The binder covers a largely helical surface of a helix-turn-helix protein from Actinomycetes, where hydrophobic side chains lie among polar ones beside a short loop. The binder is a nanobody (VHH), with three binding loops called CDR1, CDR2 and CDR3.

Target sequence: MDEYLDGEQAAAYIPGMTKALLAQLRFKGTGPVFLKPTPRKVIYRRSDLDKWLADSVQTSTRASA

Starting nanobody: QVQLVESGGGSVQAGGSLRLSCAASGQLDNILILGWFRQAPGKEREGVAALLITPGRTYYADSVKGRFTVSLDNAKNTVYLQMNSLKPEDTALYYCAAIRLSLRPGFRPEFVNYWGQGTQVTVSA

Structures and outcomes alike are computed rather than measured, with each effect on binding judged from a predicted complex. Numbering runs sequentially along each chain and follows no antibody scheme. Each step mutates the current lead, the best design so far, and is compared with it.

## Step 1

How do T54V, L101I and P105I together affect binding? Favourably: predicted binding improves, and all three enter the current lead.

In CDR2, V54 keeps threonine's contact with target Y13 and adds target P15. In CDR3, I101 retains target G16, M17, L21 and W52 but loses I14, while I105 lies against target W52 and S56, as proline does. Binder L52 gains target V57 and binder L103 gains target K28, though binder F107 loses a backbone hydrogen bond to target S60. Better hydrophobic packing may explain the gain, but this step isolates no single mutation.

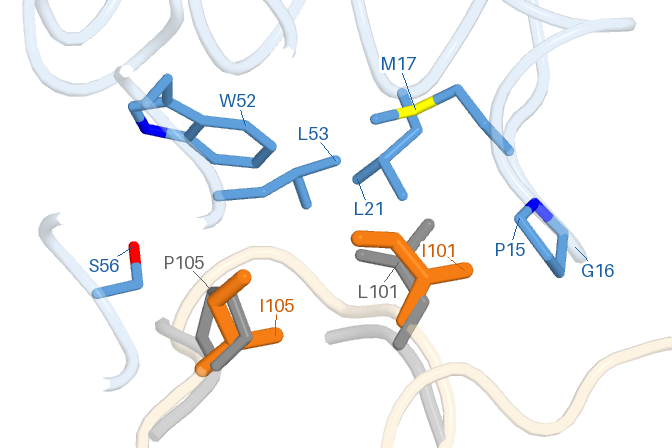
L101I and P105I are shown near target M17, L21, W52 and S56, with old side chains gray, new ones orange and target residues blue. Each close-up shows one of several predicted models, with close polar atoms joined by dashes; only those that persist from model to model count as bonds in the text.

## Step 2

Would I53S, L103T and R108K help or hurt the interaction? They are predicted to hurt it badly, and are dropped.

In the current lead, binder L103 nestles against L21, Q24, L25 and K28 on a target helix. Binder I53 grazes target P15, and binder R108 hydrogen-bonds to target S64. The variant cannot be placed reliably. Small, polar threonine may cover that helix poorly, though the other mutations could contribute.

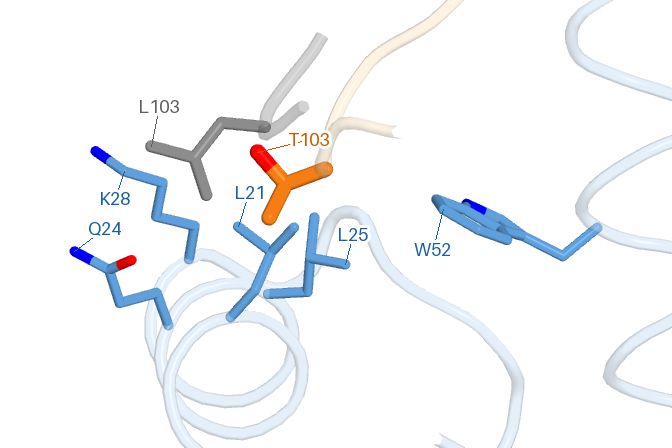
L103T is laid onto the earlier design's pose beside target L21, Q24, L25 and K28.

## Step 3

Suppose L52F were present: would the nanobody be a poorer binder? Yes, a far poorer one in the prediction, so leucine stays.

This CDR2 leucine rests on target L53 and V57, and with phenylalanine no dependable complex emerges. Both residues are hydrophobic, which suggests that the ring's size or shape is the problem.

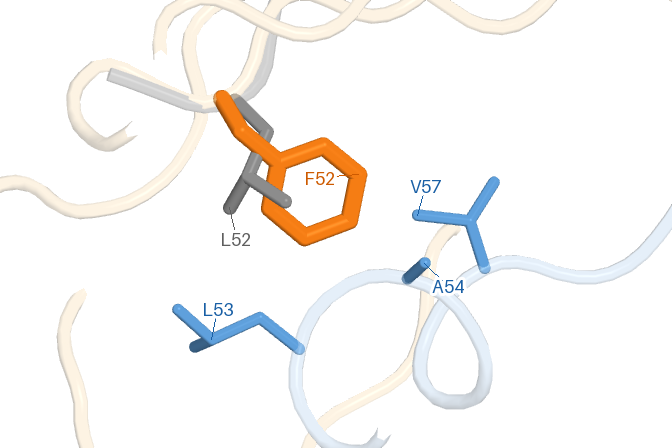
L52F is shown with target L53, A54 and V57.

## Step 4

If the D29M, I33V and I105S variant were made, would it lose grip? Yes, its modelled grip loosens sharply, and the current lead stands.

Before mutation, CDR1 residue D29 skims target P15 and G16, binder I33 meets target V57, and binder I105 meets target W52 and S56. The variant's position is uncertain. Shortening both isoleucines plausibly removes useful hydrophobic surface.

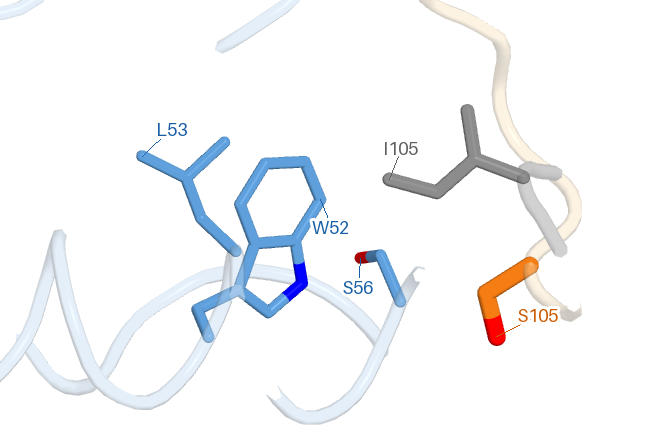
I105S is shown with target W52, L53 and S56.

## Step 5

Are I53F, Y59K and R108P likely to hurt the interaction? Yes, the expected damage is large, and none is kept.

In CDR2, Y59 spreads across target A54, V57 and Q58, while I53 only brushes target P15. Lysine lacks tyrosine's broad ring, and proline cannot reproduce binder R108's hydrogen bond to target S64. With no trustworthy placement for the variant, these remain possible causes only.

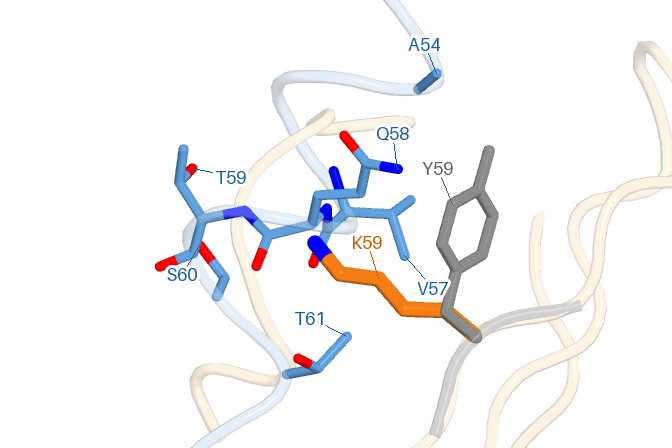
Y59K is overlaid on the earlier design's pose near target A54, V57 and Q58.

## Step 6

What effect do L32F, L52F and L103M have on binding? A very unfavourable one: predicted binding suffers, and the leucines remain.

Binder L32 and L52 both touch target L53, and binder L103 covers the target helix around L25. The variant finds no convincing pose. L52F is harmful alone and could account for this, so little can be concluded about its companions.

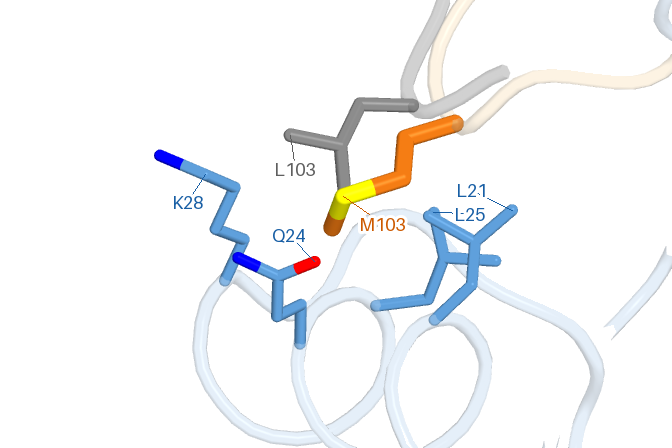
L103M is laid onto the earlier design's pose beside target L21, Q24, L25 and K28.

## Step 7

Would I53T, P55R and I101R help or hurt? They hurt greatly in the model and are discarded.

Binder P55 rests against target D50, whereas R55 sits near the like charge of target K51. Binder R101 leaves isoleucine's patch around target M17 and W52, instead touching target Y13 and L53 and hydrogen-bonding to the Y13 backbone. Binder T53 has no lasting contact. The pose shifts, taking binder L52 off target L53 and V57. Charge repulsion and lost packing probably outweigh a new salt bridge between binder R57 and target D55.

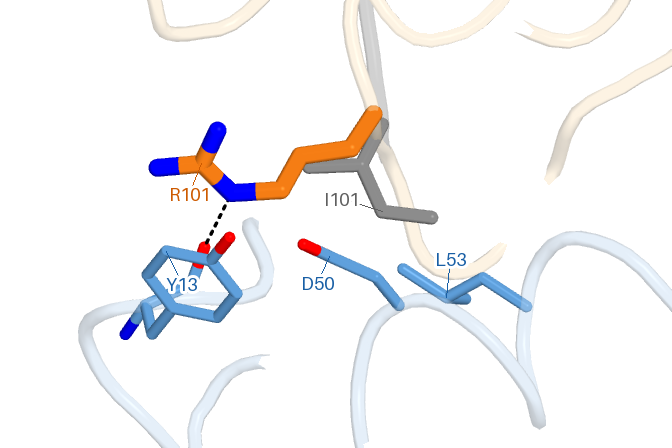
I101R is shown near target Y13, D50 and L53, with the old binder laid onto the new pose.

## Step 8

Suppose the nanobody carried I33M, I105S and F107Y: would it bind more poorly? Yes, it is predicted to bind much more poorly, so the current lead is unchanged.

Binder I33 ordinarily contacts target V57, binder I105 leans on target W52 and S56, and binder F107 lightly touches target S56 and V57. The new contacts cannot be assigned reliably. I105S also appears in step 4, making it a suspect, though it is never tested alone.

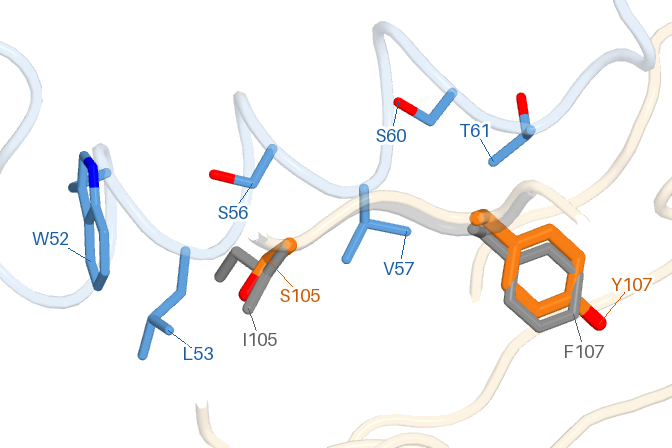
F107Y and I105S are overlaid on the earlier design's pose near target W52, S56 and V57.

## Step 9

Would an N30T variant lose grip on the target? No, its computed grip tightens, and it becomes the current lead.

In CDR1, N30 scarcely reaches target P15 and G16, whereas T30 settles against G16. Glycine leaves its backbone exposed, and threonine's compact branch may fit that surface better.

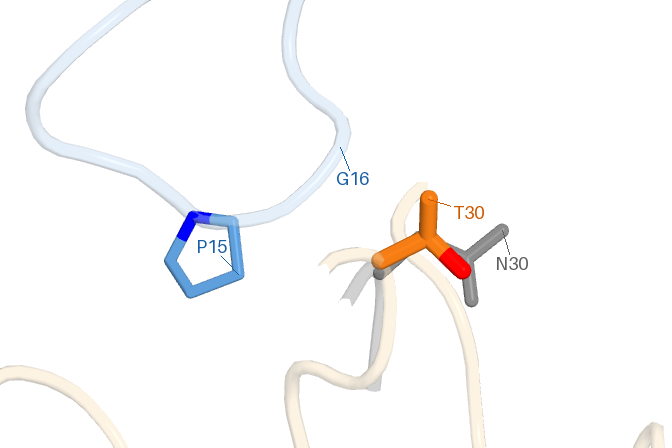
N30T is shown with target P15 and G16.

## Step 10

Is combining T30D, I53L and G106S likely to hurt? Yes, predicted binding weakens, and the mutations are dropped.

Binder D30 only skims target P15 and G16, giving up threonine's packing. Binder L53 loses isoleucine's faint touch on target P15. In CDR3, G106 grazes target S56 and S60, and serine grazes only S56. Undoing the gain at position 30 is a plausible part of the loss.

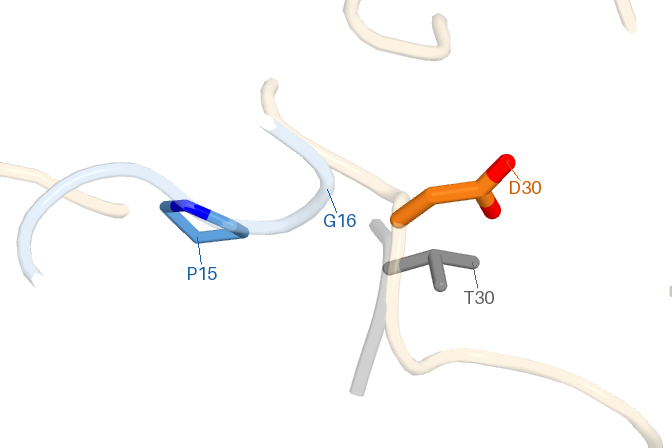
T30D is shown with target P15 and G16.

## Step 11

How does G106V affect binding? Very unfavourably: modelled binding suffers, so glycine stays.

Of glycine's light contacts with target S56 and S60, valine keeps only the latter, and binder R108 stops packing against target S60. These small changes hardly explain so large a loss. CDR3 may need a backbone shape that glycine adopts more easily.

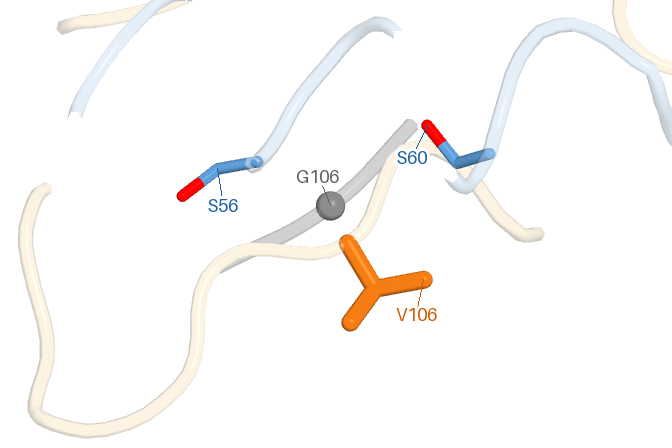
G106V is shown with target S56 and S60.

## Step 12

Would I101L, restoring the starting residue, help or hurt? It is predicted to hurt, and isoleucine is retained.

Leucine keeps target G16, M17 and L21 but loses W52. New contacts from binder R57 and Y59 to target A54 apparently do not compensate. Leucine does reach W52 in the starting design, so isoleucine's advantage may depend on its neighbours.

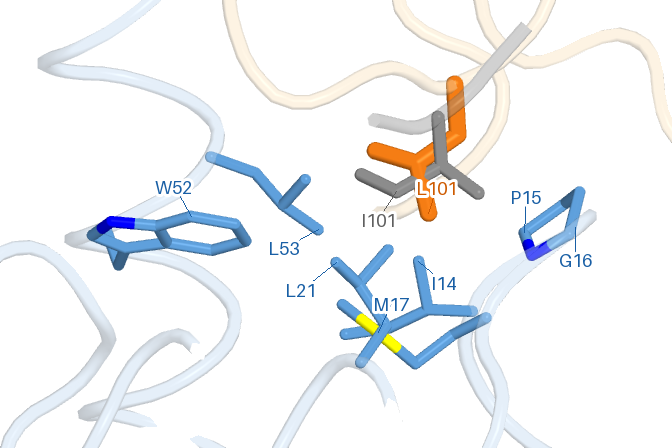
I101L is shown with target G16, M17, L21 and W52.

## Step 13

Suppose T30F, I31Y and I105N were present: would the binder be poorer? Yes, far poorer by prediction, and none is carried forward.

In the current lead, binder T30 sits on target G16, binder I31 brushes target P15, and binder I105 meets target W52 and S56. No reliable arrangement is found for the variant. Two aromatic rings may crowd the target loop, and polar asparagine may suit the tryptophan poorly.

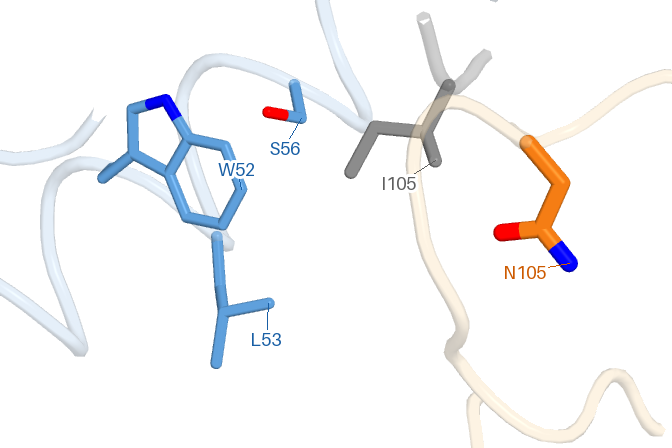
I105N is shown with target W52, L53 and S56.

## Step 14

If the I99S variant were made, would it lose grip? Yes, its predicted grip loosens greatly, so I99 stays.

This CDR3 residue has no consistent target contact, yet the serine variant cannot be positioned with confidence. Contacts do not explain the result; isoleucine may support the loop from within the nanobody.

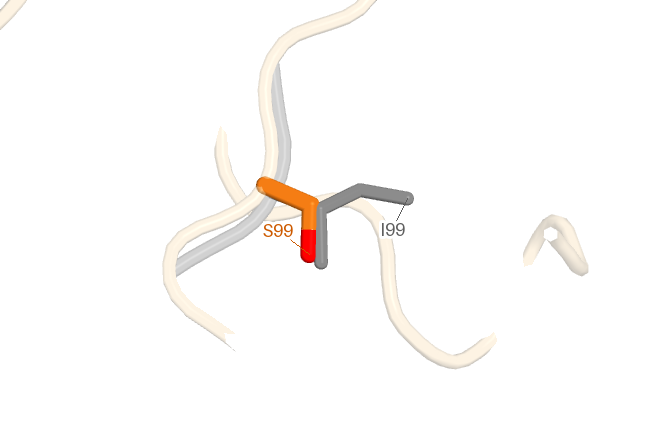
I99S is laid onto the earlier design's pose, with no target residue near enough to draw.

## Step 15

Is G106I likely to hurt the interaction? Yes, it is expected to hurt severely, and the current lead stands.

Glycine's slight contacts with target S56 and S60 give way to an uncertain pose. Together with G106V, this suggests that the loop cannot accommodate a branched side chain here.

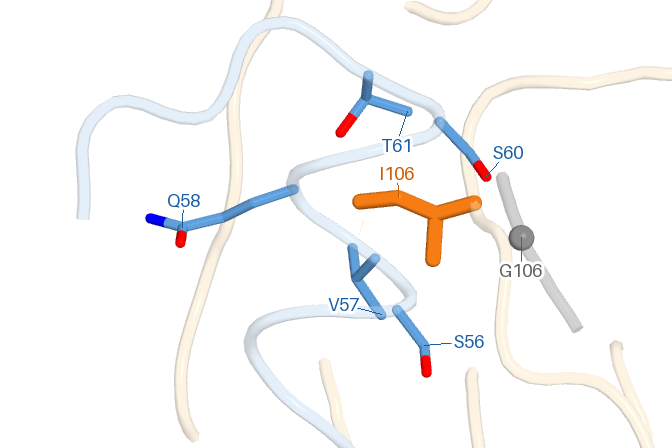
G106I is overlaid on the earlier design's pose near target S56, V57 and S60.

## Step 16

What effect do D29S, L32Y and R108A have on binding? A favourable one: predicted binding improves, and all three are kept.

In CDR1, Y32 preserves leucine's contact with target L53 and adds a hydrogen bond to target S56. Binder S29 grazes target P15 and G16 as aspartate does, and binder A108 gives up arginine's contact with target S60. Binder I53, I101 and F107 gain packing on target P15, I14 and V57 respectively, while binder L52 loses target V57 and binder I101 loses target L21. Tyrosine's ring and hydroxyl offer a plausible explanation, but the mutations are not separated.

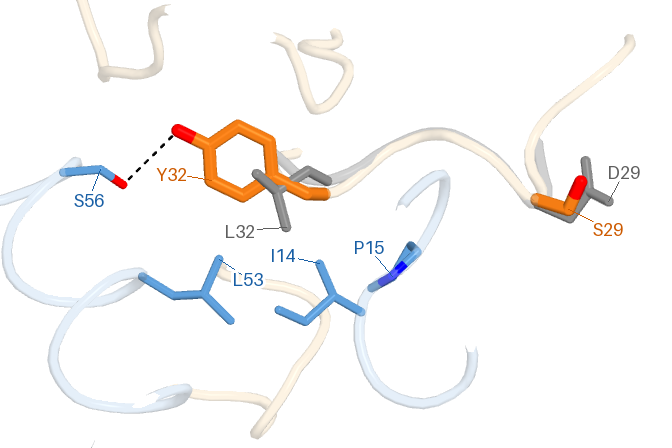
L32Y and D29S are shown with target I14, P15, L53 and S56.

## What this target wants

The best design overall comes from step 16 and carries D29S, N30T, L32Y, T54V, L101I, P105I and R108A. It is predicted to bind far better than the start, with a confidently modelled interface.

Final nanobody: QVQLVESGGGSVQAGGSLRLSCAASGQLSTIYILGWFRQAPGKEREGVAALLIVPGRTYYADSVKGRFTVSLDNAKNTVYLQMNSLKPEDTALYYCAAIRISLRIGFAPEFVNYWGQGTQVTVSA

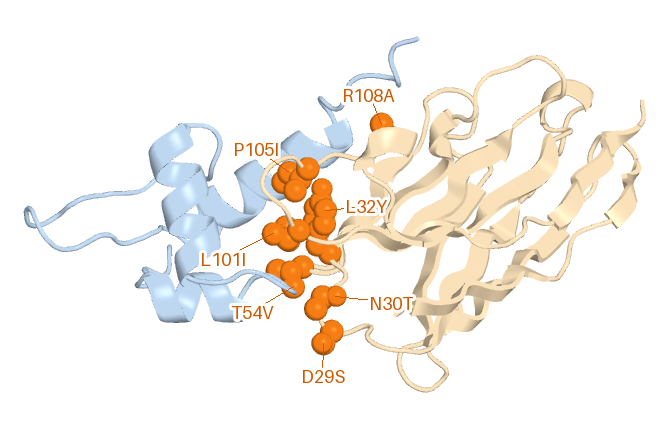
The whole final complex is shown with the target pale blue, the binder pale orange and side chains that differ from the start as orange spheres.

The predictions favor aliphatic side chains in CDR3: I101 against target I14, M17 and W52, L103 along the target helix from L21 to K28, and I105 beside target W52. Binder I33, L52 and Y59 cover the target helix from L53 to Q58, while compact T30 and V54 meet the target loop around P15 and G16. Hydrogen bonds accompany this packing, from binder Y32 to target S56 and from the binder F107 backbone to target S56 and S60.

Single mutations give the firmest guidance, with predictions favoring threonine at binder position 30, leucine at 52, isoleucine at 99 and 101, and glycine at 106. They argue against phenylalanine at 52, serine at 99 and branched residues at 106. Less certainly, since the evidence comes from combined mutations, they favor keeping positive charge away from binder positions 55, 59 and 101, and small polar residues away from 103 and 105.